# Refining a minibinder against a YqcC-like protein

The target was a bacterial YqcC-like domain-containing protein.

Target sequence: MADQHLAIAHTLRAITAEMQRQKMWQDKPPTAEQLGSKLPFCVDTLTFVQWLQWIMFPRLFVIIETASTLPNNSNMANMAEQALKSETADTEKLLALVVQLDKDINGH

Starting binder sequence: SNNQDYWKAMIILPIEDEIIRVLETKSDSEEGKKIAKELKEAYKKLSDAKNKKEDMDELIKEAFKLFDKVYKNPELRKLVEGPMKDLEKKFFQ

This is the structural model for those sequences.
């Protein structure tokens, strides 16, 4: 668990750096209404990269900080592959990092 | 764009499918039955458009309107909240 949590934290930092480099990282949060969407993945109010930064990252950091049980069936890579096709930036590295995050979460 | 709509459709179709299942098996109300029927029609149209990579903007808006009808009805909302949370958890347990 400790080694797995360290790997996740490392990958999250790498994703942050890549999103910053690609100008996808936002300084201003979405509105409370957007963040409070009742639909899975906030599909009606957020883009995938917004969901990743503002919903998934805080959730994972809370899990790590509280030593809680991680999900054991993460498949964000499939969503990322489709969602990132809409971006004008070269997203190949970001997609690879999301694949790595899935592996870290699943214990691979 | 078309790719962004494709990603949304990938999430929306399972949501529609699960809400249909819940409403048909657990709702006693005429509103629940009507919305389930509308969702089945919406599912078919969106699935066809996704597979053909056609414009999905209006179909996605229609799906969101139907979801809003469900969530604004307290009895229907009560039925779907758990299943929606479970659906999201498939990716994170």

Every structure here was computed, and every reported effect rests on a prediction model's score for the interface, with nothing measured.

## The first helix and the binder's tail

Round 1 made the edits W7Y/Q93N. Trp7, in the binder's first helix, lay against target Val43, Thr47, Phe48, Gln82 and Ala83, while the binder's terminal Gln93 only grazed target Asn72. The modelled interface improved greatly, and this variant became the reference, the best design so far and the base for further edits. Tyr7 kept Phe48, Gln82 and Ala83, gave up the other two and reached target Met79. Binder Phe92 and Asn93 formed backbone hydrogen bonds with target Asn73. The smaller ring may have fitted better as the tail gained an anchor, but the two effects could not be separated.

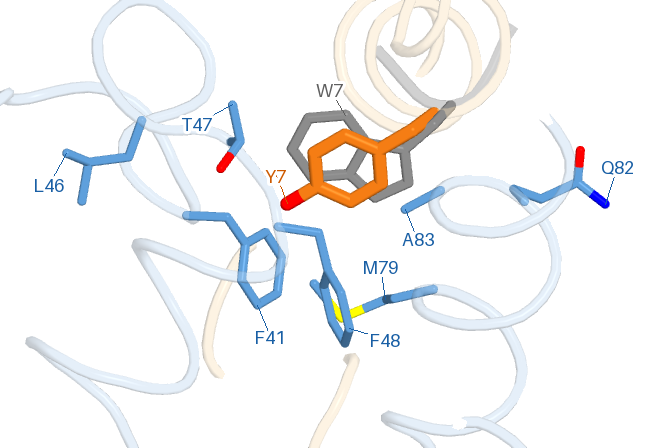
W7Y near target Phe48, Met79, Gln82 and Ala83, with the old side chain gray, the new one orange and target residues blue. Throughout, dashed lines are the polar contacts of just the one model drawn; only those that persist from model to model count as bonds in the text.

Round 2 tried Y7E/K8M, replacing the new tyrosine and the neighboring Lys8, which rested on target Val43. The variant was far inferior by the score, and the model could not place it reliably. Glutamate probably brought a charge into a largely nonpolar patch while removing the ring that had covered it.

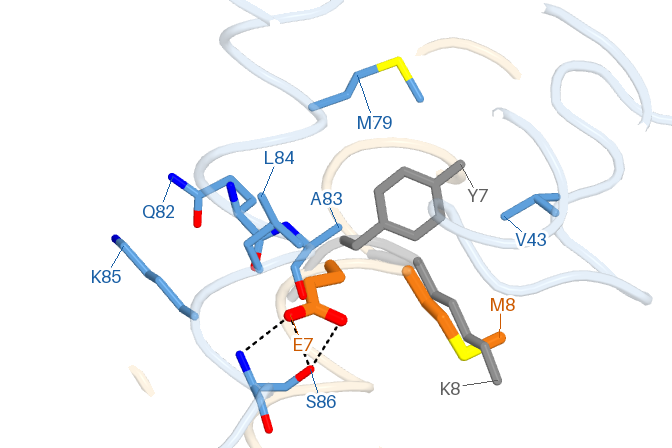
Y7E/K8M with target Val43, Met79, Gln82 and Ala83.

In round 3, K8L/F91W changed Lys8 again, along with Phe91 in the fourth helix, which touched target Phe41 and shared a backbone hydrogen bond with target Asn75. The pair was predicted to be harmless, with no real gain, and the reference stayed. Leu8 only brushed Val43, and Trp91 kept Phe41 but lacked the Asn75 bond. Elsewhere, binder Glu88 gained a salt bridge to target Arg59 and the tail's hydrogen bonds shifted, so gains and losses may have cancelled.

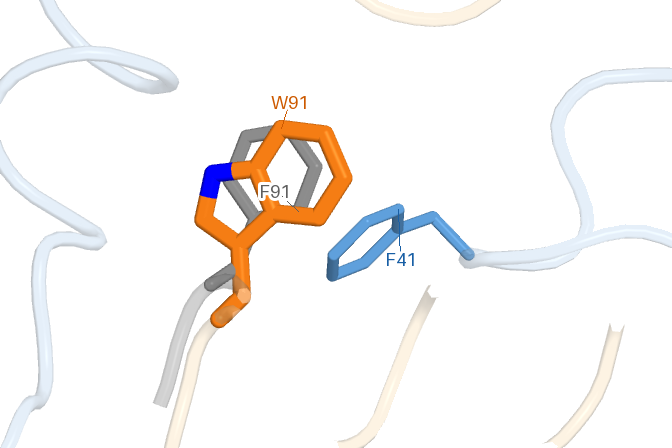
F91W beside target Phe41.

## Around the target's Pro40 loop

Round 4 combined K8A/I15Y, at binder positions that contacted target Val43 and Pro40, respectively. The modelled interface deteriorated sharply, leaving no dependable pose. Tyrosine may have been too bulky against the rigid proline, or alanine too short to cover Val43.

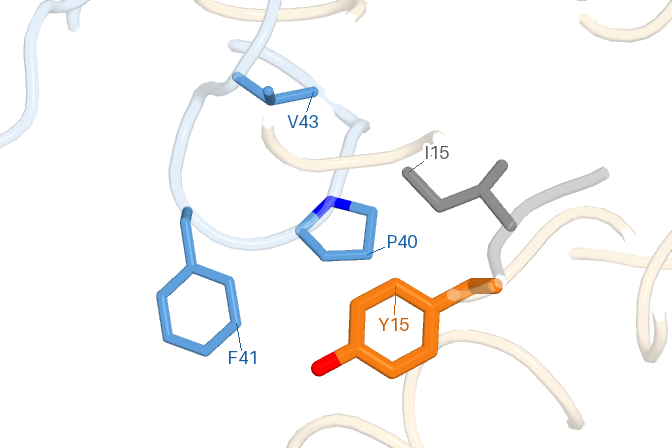
I15Y near target Pro40, Phe41 and Val43, with the variant laid onto the earlier design's pose.

Y7E/I11M followed in round 5. Binder Tyr7 lay on the target patch around Phe48 and Met79, and binder Ile11 met target Phe41 and Val43. This variant was predicted to bind much more weakly, and its placement was uncertain. Both variants carrying Y7E had now fared badly, which made glutamate the likely cause and left the effect of methionine unknown.

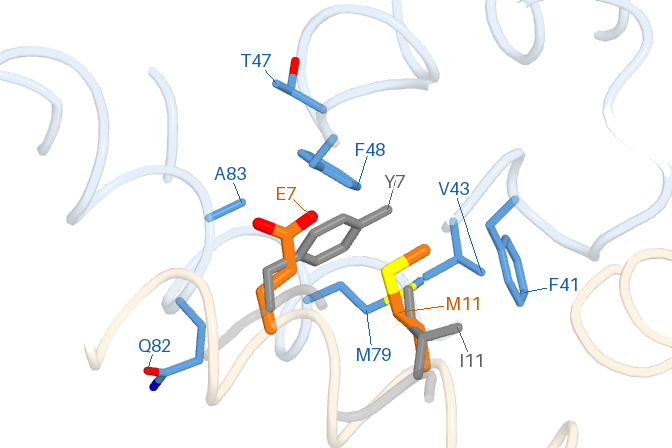
Y7E/I11M with target Phe41, Val43, Phe48 and Met79.

Round 6 tested F64S/M84L. Phe64, in the binder's third helix, covered target Leu39, Val43 and Asp44, and Met84, in the fourth, leaned on target Pro40. The edits were predicted to be very harmful, and no convincing complex emerged. Serine could replace little of the ring's nonpolar surface, although branched leucine might also have fitted Pro40 less well than flexible methionine.

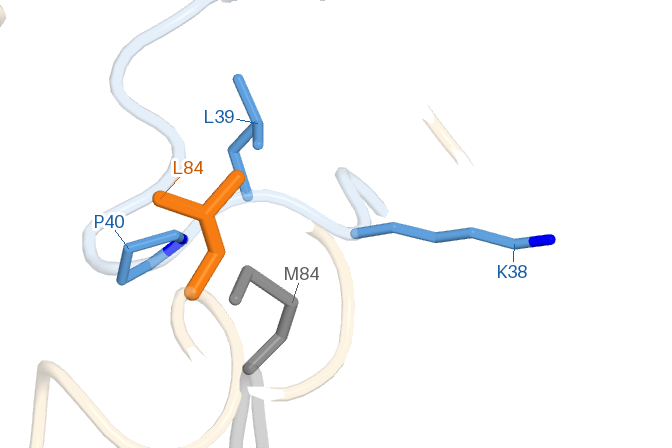
M84L near target Lys38, Leu39 and Pro40.

Round 7 brought F64W/E88F. Besides the ring at 64, this replaced binder Glu88, which pressed against target Pro40 and Phe41 and hydrogen-bonded to the Phe41 backbone. By the score, the result was far inferior, again without a trustworthy pose. Phenylalanine at 88 had no side-chain group for that bond, and two larger residues may have crowded the loop. Nonpolar bulk was no sure gain, even against a nonpolar surface.

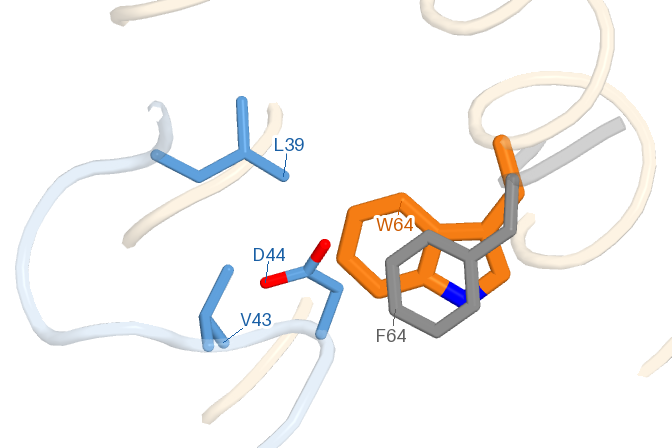
F64W beside target Leu39, Val43 and Asp44.

## Along the first helix and across to the fourth

In round 8, the edits were Q4E/K8N. Binder Gln4 touched target Thr47 and hydrogen-bonded to the backbone of target Ala83, while Lys8 lay on Val43. The modelled interface deteriorated severely, and the binder's position became unclear. Short, polar asparagine is a poor helix former and might have left Val43 uncovered, but the new charge at position 4 was also a suspect.

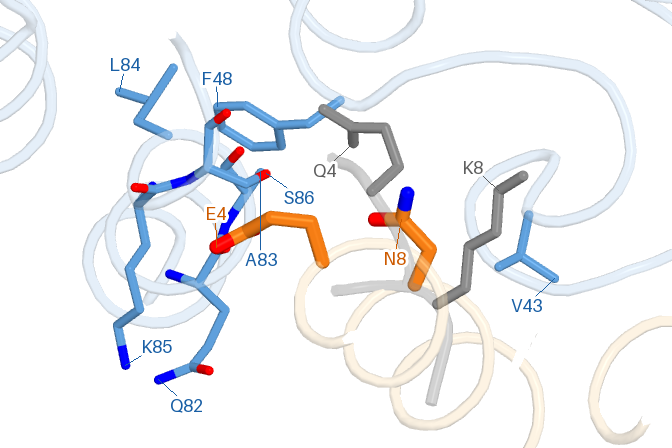
Q4E/K8N near target Val43, Phe48 and Ala83, with the variant laid onto the earlier design's pose.

Round 9 introduced M10F/Y43H. Binder Met10 contacted target Met79 and Gln82, whereas the binder's Tyr43, in its second helix, had no consistent target contact. The variant was predicted to bind more tightly and became the reference. Phe10 kept both partners and added target Asn78, while His43 also made no lasting contact. Binder Lys50 gained a hydrogen bond to Gln82, although Gln4 lost its bond to Ala83. The broad ring lying along the target helix was the more direct explanation, but an indirect effect of His43 remained possible.

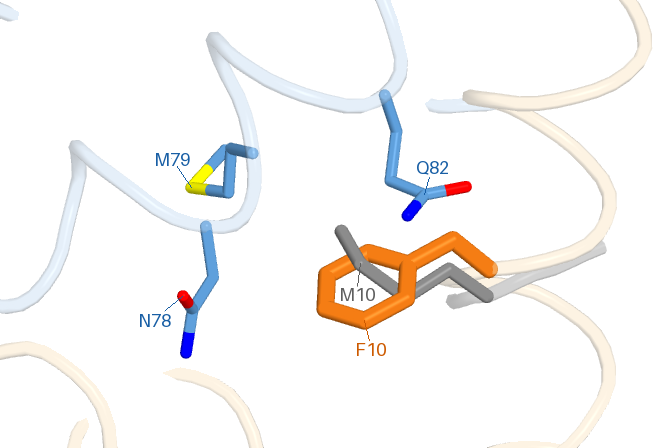
M10F with target Asn78, Met79 and Gln82.

Round 10 paired Q4E/E88Q. Binder Gln4 now touched target Thr47 and bonded to the Phe48 backbone, and Glu88 still held Pro40 and Phe41. The edits were predicted to be helpful, and both were carried into a new reference. Each new residue kept its predecessor's contacts, including the hydrogen bond. Binder Phe92 left target Phe41 and gained Arg59 and Leu60, and the backbone of binder Asn93 bonded to Arg59.

The edited residues' own contacts did not explain the gain. Neutral glutamine may have been easier to bury beside Phe41, and its amide can donate a hydrogen bond as well as accept one. With Glu4 accommodated here, K8N became the likelier problem in round 8, although the surrounding sequence had since changed.

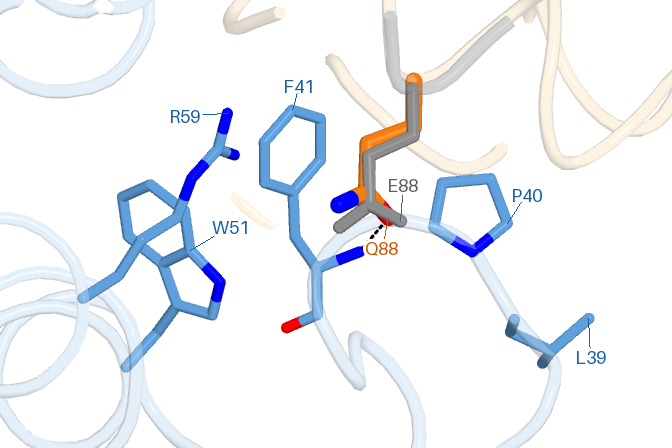
E88Q near target Pro40, Phe41, Trp51 and Arg59.

## The Trp51 pocket and the Met79 helix

Round 11 examined Y6A/F92L. Binder Tyr6 barely reached target Gln82, while Phe92 sat in a pocket of target Trp51, Met56, Arg59, Leu60, Pro71, Ser74 and Met76. The score was essentially unchanged, so the reference was kept. Ala6 remained marginal, and Leu92 retained Trp51, Met56, Pro71 and Ser74. A smaller nonpolar side chain apparently filled enough of the pocket, so an aromatic ring did not seem essential.

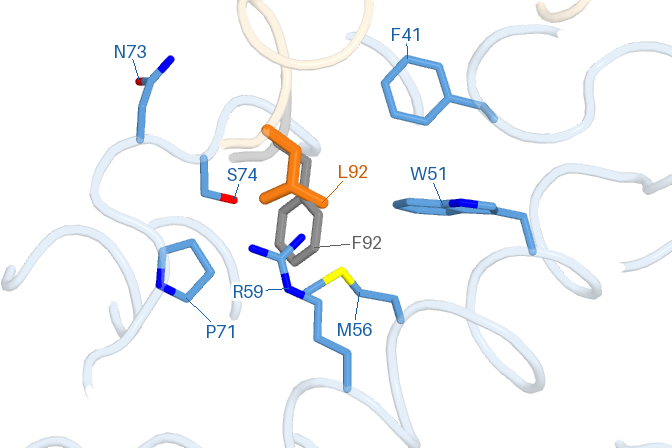
F92L with target Trp51, Met56, Pro71 and Ser74.

Round 12 applied I11Y/F92P to the same pocket residue and to binder Ile11, which by then touched target Phe41, Val43 and Met79. Much weaker binding was predicted, with no credible arrangement of the two chains. Proline, unlike leucine, has little reach and restricts the backbone, which may have disturbed the tail's hydrogen bonds. Tyrosine could equally have overfilled the space at position 11.

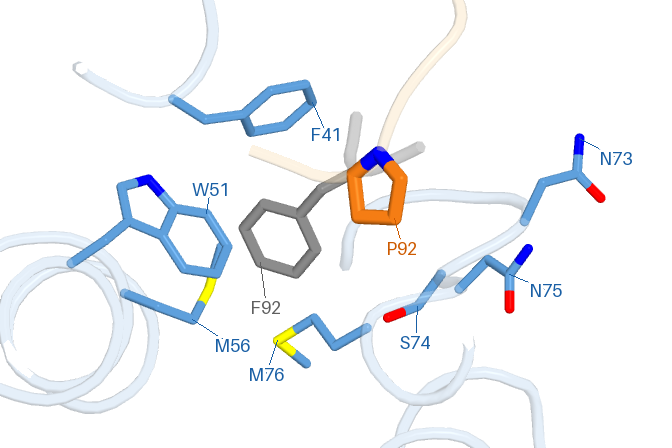
F92P near target Phe41, Trp51, Met56 and Met76.

In round 13, F10M/L87G restored methionine where binder Phe10 had met target Asn78, Met79 and Gln82, and replaced binder Leu87, which only skimmed target Pro40. The modelled interface deteriorated greatly. Met10 lost Asn78, Gly87 made no regular contact, and the bond from binder Lys50 to Gln82 disappeared. This supported a role for Phe10, but the loss exceeded the gain in round 9. Glycine may have added to it by loosening the fourth helix, which carried several interface residues.

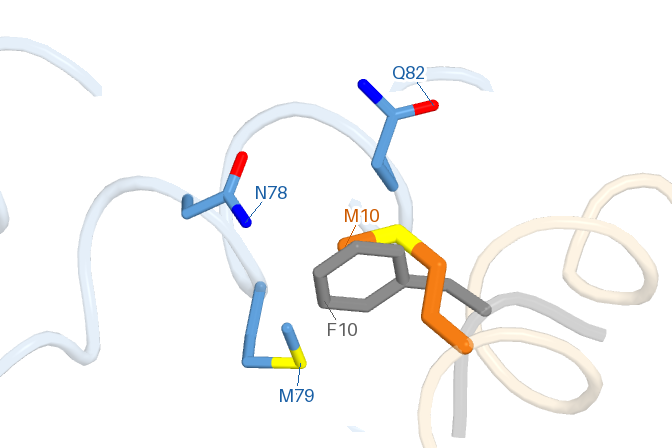
F10M beside target Asn78, Met79 and Gln82.

Round 14 made the edits K90E/F91I. Binder Lys90 had glancing contact with target Asn73 and Asn75, and Phe91 lay against target Phe41 and Met79, with a backbone bond to Asn75. The pair was predicted to be harmless but brought no advance, and it was not adopted. Ile91 preserved all three interactions, and Glu90 only grazed Asn73. Together with round 3, this suggested that position 91 accepted varied nonpolar shapes, while charge at the peripheral position 90 mattered little.

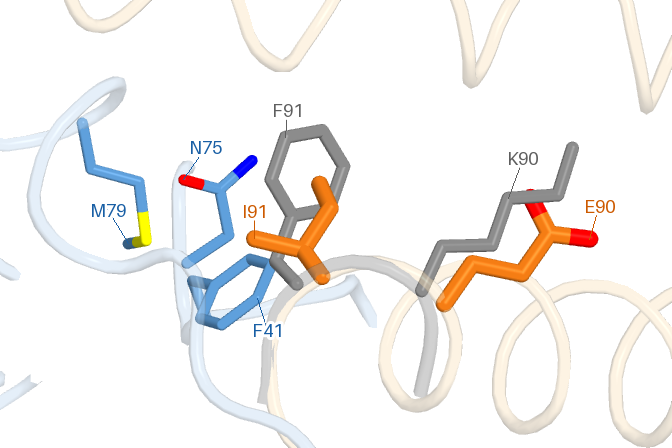
K90E/F91I with target Phe41, Asn75 and Met79.

## Contacts with Pro40, Val43 and Thr47

Round 15 tried K8D/M84W, at the binder residues resting on target Val43 and Pro40, respectively. The variant was far inferior by the score and had no well-defined pose. Aspartate lacked lysine's long carbon chain and carried a negative charge that might have clashed with nearby target Asp44. Tryptophan may also have been too large beside Pro40.

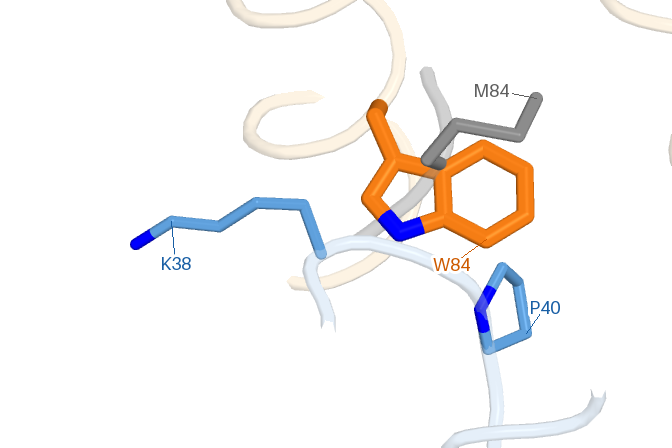
M84W near target Lys38 and Pro40, with the variant laid onto the earlier design's pose.

Round 16 tested E4F/F64R. Binder Glu4 touched target Thr47 and bonded to the Phe48 backbone, while Phe64 covered target Val43 and Asp44. The edits were predicted to be highly harmful. Neither new residue held a consistent contact, and the Lys50 bond to Gln82 was lost. Phenylalanine could not supply glutamate's hydrogen bond, and arginine probably suited Val43 poorly, with no salt bridge to Asp44 to compensate.

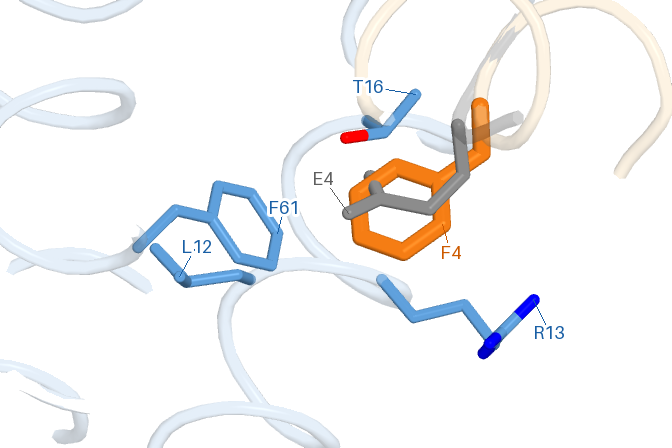
E4F with target Leu12, Arg13, Thr16 and Phe61, with the old binder laid onto the new pose.

## What the predictions favor

The best design was the reference from round 10, carrying Q4E/W7Y/M10F/Y43H/E88Q/Q93N. It was far superior to the start by the score, and its interface was modelled with confidence.

Final binder sequence: SNNEDYYKAFIILPIEDEIIRVLETKSDSEEGKKIAKELKEAHKKLSDAKNKKEDMDELIKEAFKLFDKVYKNPELRKLVEGPMKDLQKKFFN

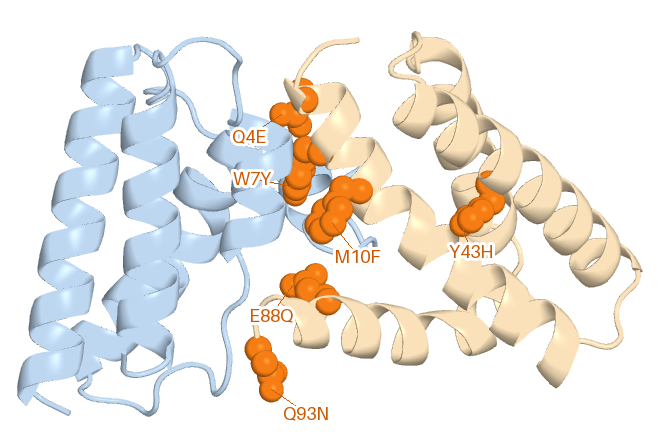
The whole final complex, with the target pale blue, the binder pale orange and side chains that differ from the start as orange spheres.

Because edits always came in pairs, preferences at single positions remained inferences. On the binder's first helix, the predictions favored aromatic Tyr7 and Phe10 against the target surface formed by Phe48, Asn78, Met79, Gln82 and Ala83. The target's Leu39 to Val43 loop was covered by nonpolar binder residues: Ile11, Ile15, Phe64, Phe67, Tyr71 and Met84. Beside target Val43, position 8 seemed to need a fairly long carbon chain, as in lysine or leucine.

Polar side chains were favored where they met target backbone, with binder Glu4 bonding to Phe48 and Gln88 to Phe41. Binder positions 91 and 92 suited sizeable nonpolar residues, aromatic or not, with 92 filling the Trp51 pocket and Asn93 securing the tail at target Asn72 and Asn73.

The predictions argued against glutamate at binder position 7, short side chains at 8, and any of the tested replacements for Phe64. They also cautioned against large rings at 4, 11, 15, 84 and 88, glycine at 87 and proline at 92.